A minibinder against acyl-homoserine-lactone synthase

The starting design is a 63-residue minibinder that lays the edge of its β-sheet along a strand of acyl-homoserine-lactone synthase from Caballeronia calidae. Nothing here is measured: all structures are computed, and all binding outcomes are inferred from them.

Target sequence: MENSLRIIVRPYDKLSPSQRRALAQFRHEIFVNQLSWQLNEARAGLEMDQYDTHHATYVLAYSLDGELCGCARLISTIHRTMLAEQFKELLGSTPMPQARGVWELSRLAIRATSVGPATDWPIKAILRVIVSYTLKQGGRQLVGVMFLSMERLLRRIGVLTHRIAGSRTLDGKKAVACQMDLGSQTQLALGLR

Starting binder: MLVKEYDYENYRIEVYKNGDSYEIHIYFYDEDEDDYNLMDVYALRNVTEEQLKEIIKYIVKEL

Computed backbone of the complex, before any changes:
């Protein structure tokens, strides 16, 4: 069962303290050590921010031996979001959406050393769960900040994305605010249709 | 594609096959919403049908 995953979907309040700690440690490893990170919440190897509230739902991927190896955070845009408050310059002149049909996807990551050469299977499995959950909640679009490497990966697997505005350099890396359409193209690319 | 589905207590279990991969979707009934909420997905790669049967049996036993 090489590369198999258990993927859970939990609101913030349904994560145990040990699950929250493991998530914060994993996020520190990925986002503090590898990405421009301007939020002031990283301390002692833990990364959490003010958007980790009861309005957030988490998609967490574990290897079958129980190691956390992937994560994502989902917040309905009717609530406060990281994109709206911390990355507004990436929206250009476009207003931040605030609608039940639009959700913010943030903190999307997968551990690069899972089993060998780059394969898209694990990220596609996580995306299937993210998209399925969001669609069931009435969401039709995901918005979020991503580096250009993630944008290229999503395009390679066939997920339909659009830049909201031009890219900006954040701590030496180019980032962009993107909108992901959850319609037929994305669903087909992920094997949901 | 969906290849098997059934209920077990307050859980609904759906099994999908995509090429040589299987996914087991586990939903739990929410009385307040009168609807099922997705809780877990087991995304299984490179498993035989015999292994799949054993995995489903184990998962259901742990529910």
């Amino acid at each position: 069962m090489e590369n198999s995953l258990r993927i859970i979907v939990r609101p913030y309040d349904k994560l145990s303290p040990s699950q929250r700690r493991a998530l914060a440690q994993f996020r520190h490893e990925i986002f503090v050590n590898q990405l421009s990170w301007q939020l002031n919440e990283a301390r002692a190897g833990l990364e959490m921010d003010q958007y980790d509230t009861h309005h957030a739902t988490y998609v967490l991927a574990y290897s079958l031996d129980g190691e956390l190896c992937g994560c994502a955070r989902l917040i309905s845009t009717i609530h406060r979001t990281m994109l709206a408050e911390q990355f507004k310059e990436l929206l250009g002149s476009t207003p931040m959406p605030q609608a039940r049909g639009v959700w913010e996807l943030s903190r999307l990551a997968i551990r690069a050393t899972s089993v060998g050469p780059a394969t898209d299977w694990p990220i596609k499995a996580i995306l299937r769960v993210i998209v399925s959950y969001t669609l069931k909640q009435g969401g039709r679009q995901l918005v979020g900040v991503m580096f250009l490497s993630m944008e290229r990966l999503l395009r390679r697997i066939g997920v339909l994305t659009h830049r909201i505005a031009g890219s900006r350099t954040l701590d030496g890396k180019k980032a962009v605010a993107c909108q992901m359409d959850l319609g037929s193209q994305t669903q087909l690319a992920l094997g949901l249709r | 594609m969906l290849v098997k589905e059934y209920d077990y207590e307050n859980y609904r279990i759906e099994v999908y096959k995509n090429g040589d991969s299987y996914e087991i979707h586990i939903y739990f009934y929410d009385e307040d919403e009168d609807d099922y909420n997705l809780m877990d997905v087991y995304a299984l790669r490179n498993v035989t049908e015999e292994q799949l049967k054993e995995i489903i049996k184990y998962i259901v036993k742990e529910l």

In the binder's fourth strand, M39, V41 and A43 pair through the backbone with target V9, I7 and L5. Binder D40 forms salt bridges with target R6 and R10. Reaching the adjacent helix, binder S21 hydrogen-bonds to target W121, while binder E23 and D35 pair with the charges of target R128 and K136. Each mutant is built on and compared with the best design so far, called the reference.

Carrying H25->Y, the binder is predicted to interact with the target far more strongly than the starting design. The histidine, in the third strand, has no steady target contact, whereas the tyrosine grazes target R128, V129 and S132. Binder S21 also gains packing on target W121, and binder Y27 on target K136. The larger ring may help seat the sheet against the helix, although such light contact hardly explains so large a gain. This mutant becomes the reference.

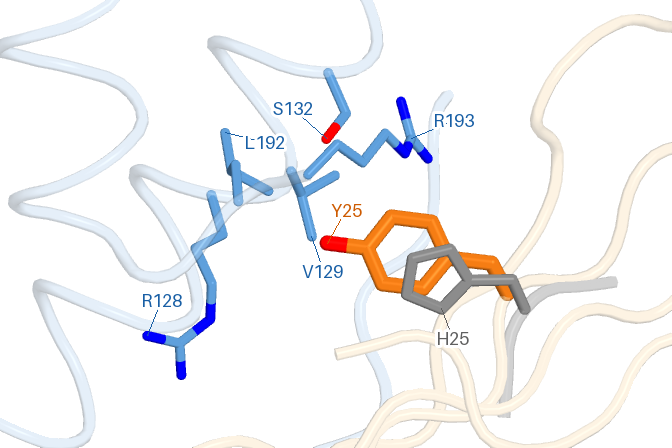
H25->Y beside target R128, V129 and S132, with the old side chain gray, the new one orange and target residues blue. These views use one predicted model apiece and draw its polar contacts as dashes; the text counts only contacts that most of the models share.

The R45->K mutant's predicted binding parallels that of the reference, which stays in place. At the end of the fourth strand, lysine loses the arginine's contacts with target M1 and N3 but still packs on W121 and hydrogen-bonds through the backbone to S4. Either long, basic side chain seems to serve.

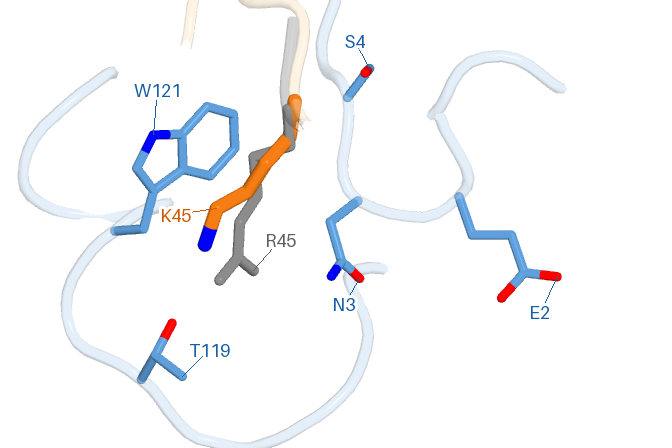
R45->K with target N3, S4 and W121.

In terms of binding, D40->E presumably leaves the binder on par with the reference, and it is not kept. The longer acid retains the salt bridge to target R6 and gives up the one to R10, while packing on R6 and I8. Added packing may offset the lost charge pair.

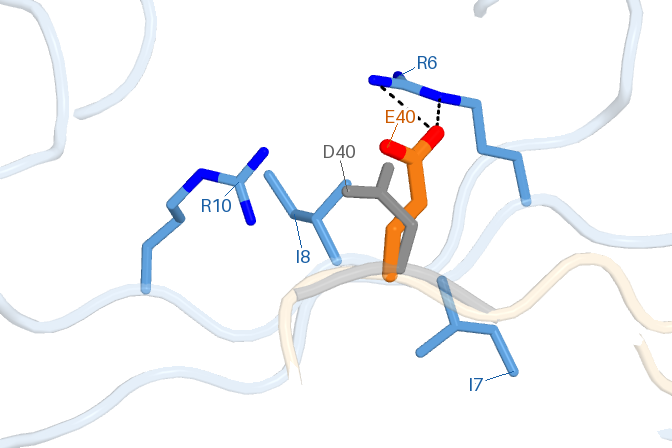
D40->E with target R6, I8 and R10.

As for S21->M/D35->K/R45->I, the binder is expected to bind far worse. Methionine still lies against target W121 but loses the serine's hydrogen bond. Lysine replaces the salt bridge to target K136 with a like charge and only brushes Q137. Isoleucine keeps packing on target N3 and W121, though binder A43 loses its hold on that tryptophan. The missing polar contacts are plausible causes, but their effects cannot be separated.

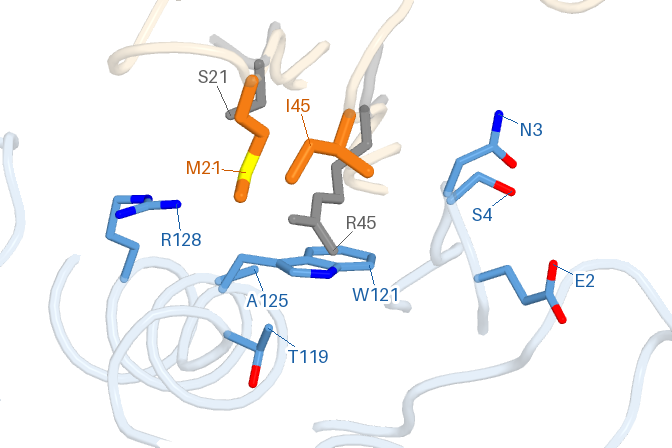
R45->I and S21->M with target N3, S4 and W121.

A43->F gives a much worse binder in the prediction. The alanine packs only on target W121; the phenylalanine keeps the backbone pairing and also reaches target I7, A125, R128 and V129. Yet binder S21 comes away from W121, and binder Y27 from target K136. A large ring here probably wedges the sheet off the helix, so extra contact need not mean a better fit.

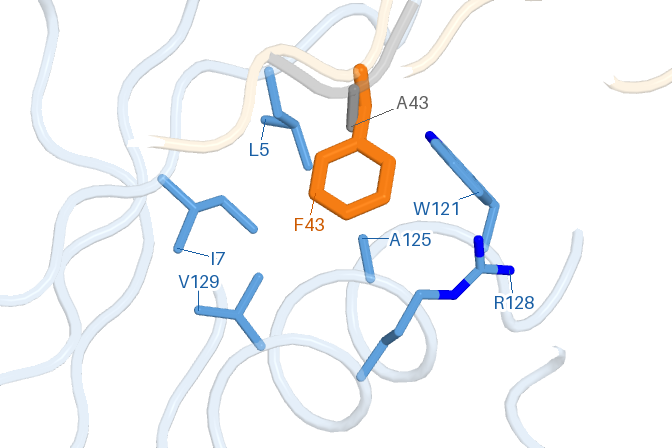
A43->F among target I7, W121, A125, R128 and V129.

The computed call for L38->F is that binding is sharply down. Leucine rests on target V9, and phenylalanine extends to S132, Y133 and K136 as well. Meanwhile binder M39 stops packing on target R10, and backbone bonding at binder R45 moves from target S4 to N3. The ring may be too bulky for this end of the paired strands.

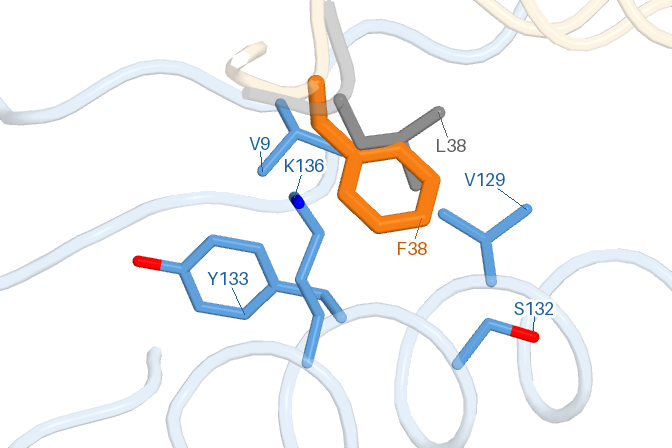
L38->F with target V9, S132, Y133 and K136.

With M39->Q/Y42->F/R45->K, the modelled interaction is weaker than that of the reference. Glutamine preserves the backbone bonds but loses methionine's packing on target R10. Phenylalanine stays against target R6 without the tyrosine's hydrogen bond, and binder V47 and I55 leave target M1. Since R45->K is neutral alone, the cost presumably lies in the other substitutions or in the combination.

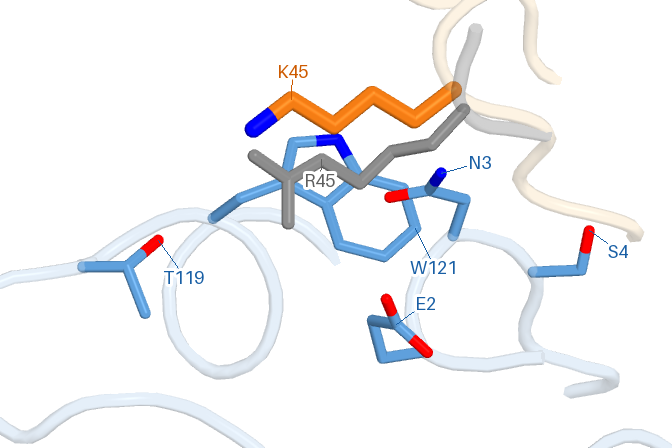
R45->K, one of this mutant's substitutions, with target N3, S4 and W121.

The D40->Y/Y42->Q/I55->V mutant is predicted to underperform the reference by a wide margin. Tyrosine at 40 lies on target R6 but forms no salt bridge. Glutamine hydrogen-bonds to target S4, R6 and the L5 backbone, and valine, in the binder's helix, loses touch with target M1. Binder L38 and M39 also lose their packing and backbone pairing with target V9. Removing the acid may loosen this end of the strand, though no substitution is tested alone.

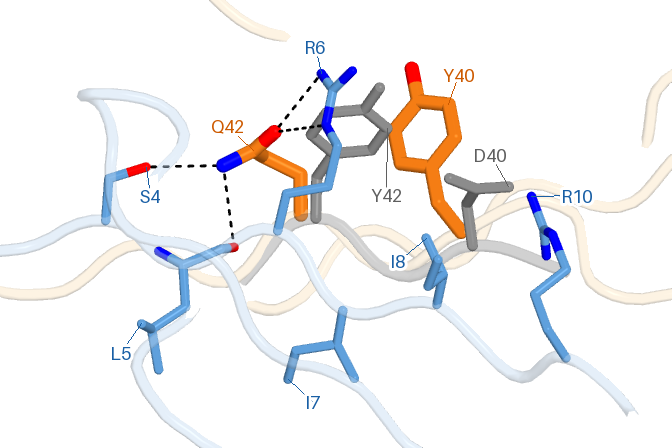
D40->Y and Y42->Q with target S4, L5, R6 and R10.

For binding, S21->Q/N37->S/V41->E presumably makes the binder far inferior to the reference. No reliable bound arrangement emerges, so new contacts cannot be described. In the reference, S21 bonds to target W121, N37 skims target Q137, and V41 pairs with target I7 while packing on V129. Burying a charge in that last, nonpolar spot would be costly, which makes the glutamate a likely but unproven cause.

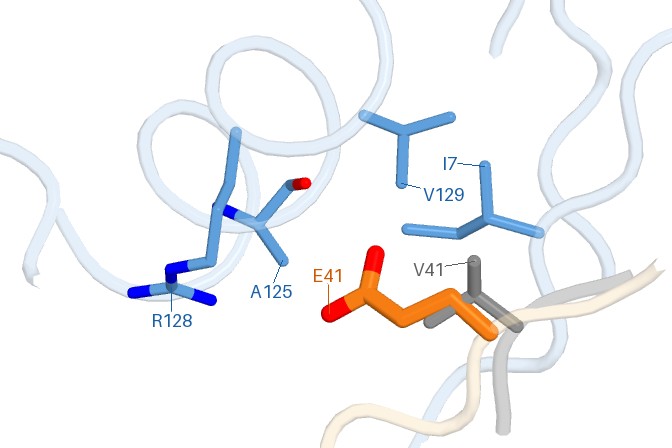
V41->E with target I7, A125, R128 and V129.

With Y27->M/L38->F/A43->Y, the binder ends up with far worse predicted binding. Methionine loses the tyrosine's contact with target K136, and F38 packs on target V9 and V129. Y43 reaches target I7 and A125 and hydrogen-bonds to R128, but binder S21 again parts from target W121. The result is consistent with the earlier penalties for rings at 38 and 43.

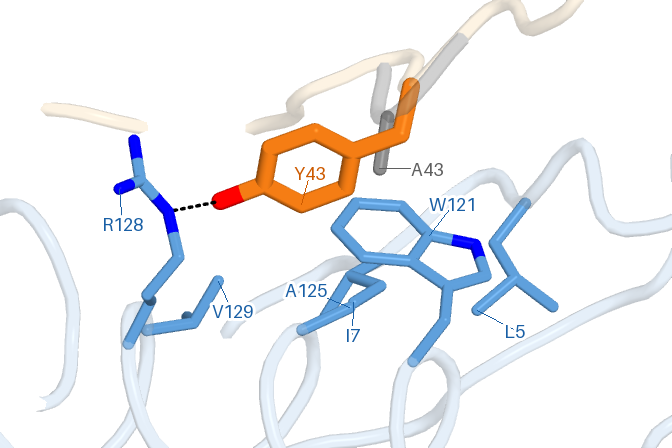
A43->Y with target I7, W121, A125 and R128.

V47->I brings no predicted change in binding and is not kept. The valine, in a binder loop, packs on target M1, while the isoleucine has no lasting target contact. This touch at the target's terminus appears dispensable.

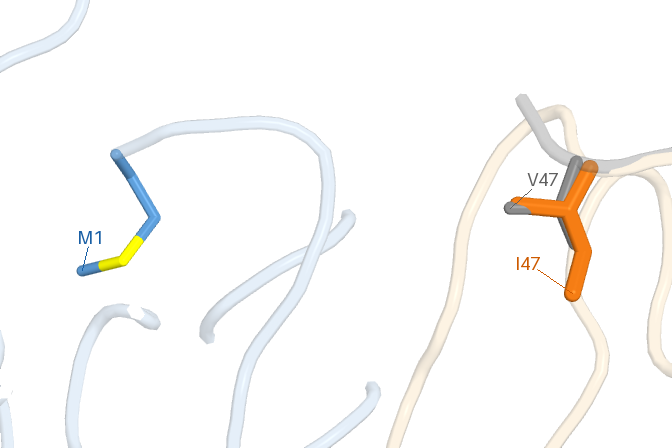
V47->I near target M1.

For Y16->L, the prediction is that binding is down. Neither side chain at this second-strand position makes steady contact with the target, so the contacts do not explain the loss. The tyrosine may support the binder's own sheet.

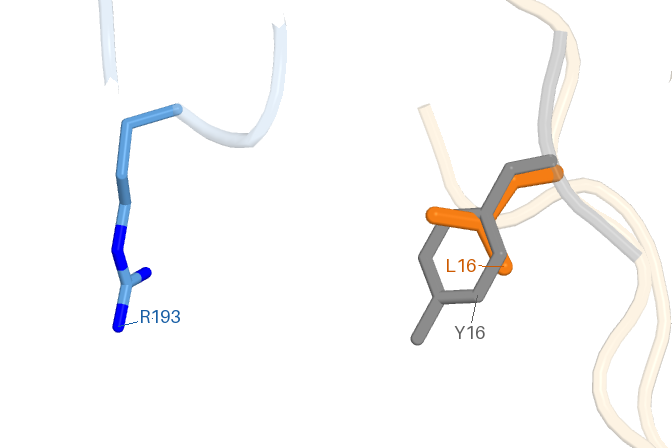
Y16->L near target R193.

Carrying A43->S, the binder forms a modelled interaction that matches that of the reference, which is retained. Serine keeps the pairing with target L5 and the packing on W121, and adds a hydrogen bond to W121, although binder S21 no longer packs there. Set beside phenylalanine and tyrosine, this suggests that small size matters more than polarity at 43.

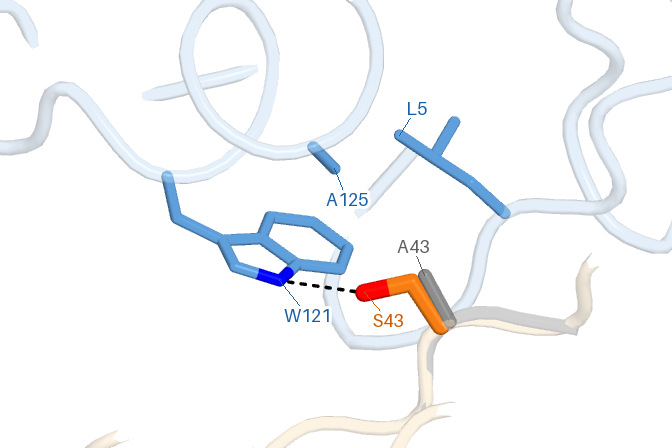
A43->S with target L5, W121 and A125.

The N18->F/N37->D/L44->Y mutant is predicted to outperform the reference. In the second strand, asparagine 18 packs only on target R128, whereas phenylalanine also covers G191 and L192 in a target loop. Y44 packs on target S4, which the leucine only grazes, and D37 loses a faint contact with target Q137. Binder V47 and I55 release target M1. Rings at the rim may add buried surface without crowding the centre, but the credit belongs to the set. This mutant becomes the reference.

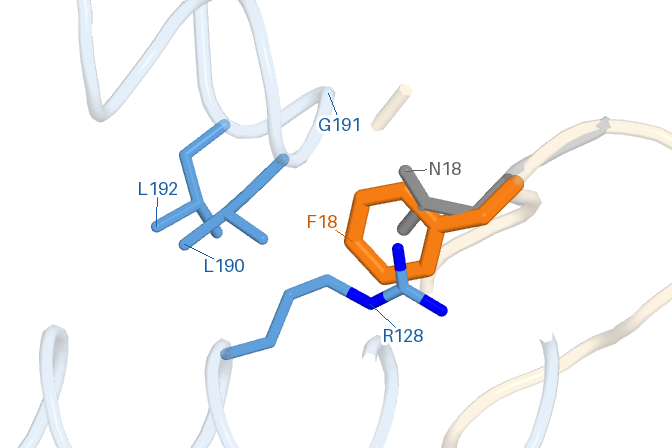
N18->F with target R128, L190, G191 and L192.

In terms of binding, F18->G/Y36->G/D40->E presumably makes the binder inferior to the new reference. Glycine at 18 loses all the ring's contacts, position 36 still only brushes target K136, and E40 again trades target R10 for I8. Binder S21 loses its hydrogen bond to target W121. Given that D40->E is neutral on the earlier reference, the glycines are the likelier cause, through lost packing or a more flexible sheet.

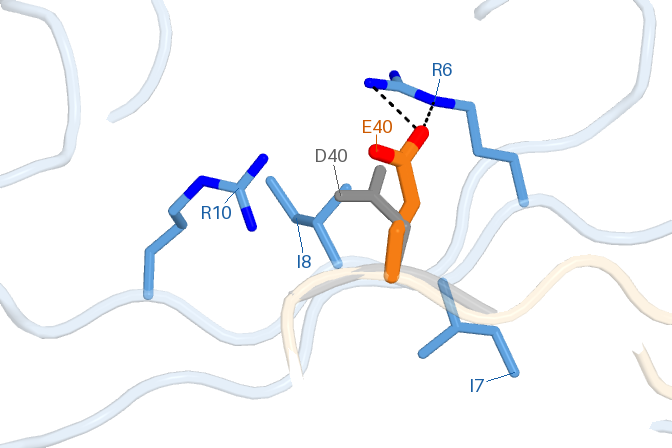
D40->E, one of this mutant's substitutions, with target R6, I8 and R10.

As for Y42->F, the binder is expected to bind about as well as before, and the reference stands. The hydrogen bond to target R6 disappears but the ring still lies against the arginine, so the hydroxyl seems to contribute little.

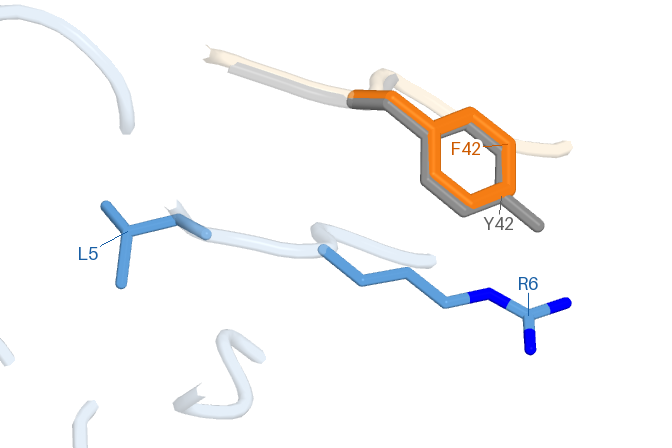
Y42->F with target L5 and R6.

M39->I/D40->E/Y42->F yields no change in computed binding and is not adopted. Isoleucine keeps the backbone bonds to target V9 and R10 without methionine's packing on R10. E40 holds the salt bridge to target R6 and packs on I8, and F42 remains on R6. That lost packing is evidently affordable here, so it is unlikely by itself to explain the earlier decline in the mutant containing M39->Q.

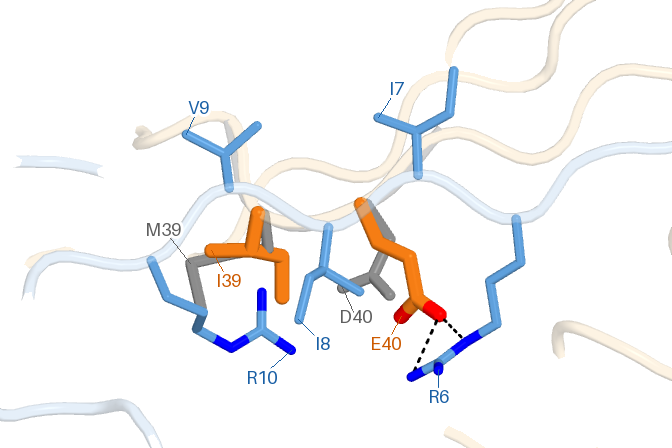
M39->I and D40->E with target R6, I8, V9 and R10.

The best design overall carries N18->F/H25->Y/N37->D/L44->Y. Its interface is confidently modelled, and it is predicted to bind far better than the starting design.

Final binder: MLVKEYDYENYRIEVYKFGDSYEIYIYFYDEDEDDYDLMDVYAYRNVTEEQLKEIIKYIVKEL

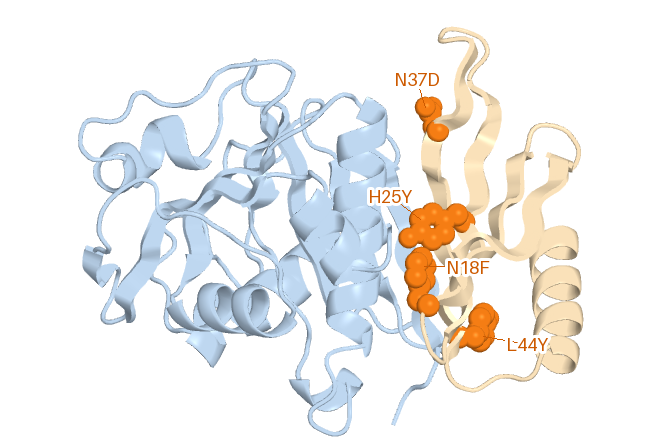
The final complex, with the target pale blue, the binder pale orange and the side chains that differ from the start as orange spheres.

The predictions favor a binder that pairs its edge strand with the target's through positions 39, 41, 43 and 45 and keeps its sheet close to the target helix. That means a small residue at 43, leucine at 38, probably a nonpolar residue at 41, and a long basic side chain at 45. Facing target R6, either acid serves at 40 and either tyrosine or phenylalanine at 42. The best design also keeps S21 on target W121, and the acids E23 and D35 opposite target R128 and K136.

Added aromatic bulk is favored at binder position 25 and, as part of a set, at 18 and 44, while tyrosine is preferred to leucine at 16. The predictions disfavor rings at 38 or 43 and, less certainly, a buried charge at 41, loss of the acids at 35 or 40, and glycines in the sheet. Contact with target M1 appears optional.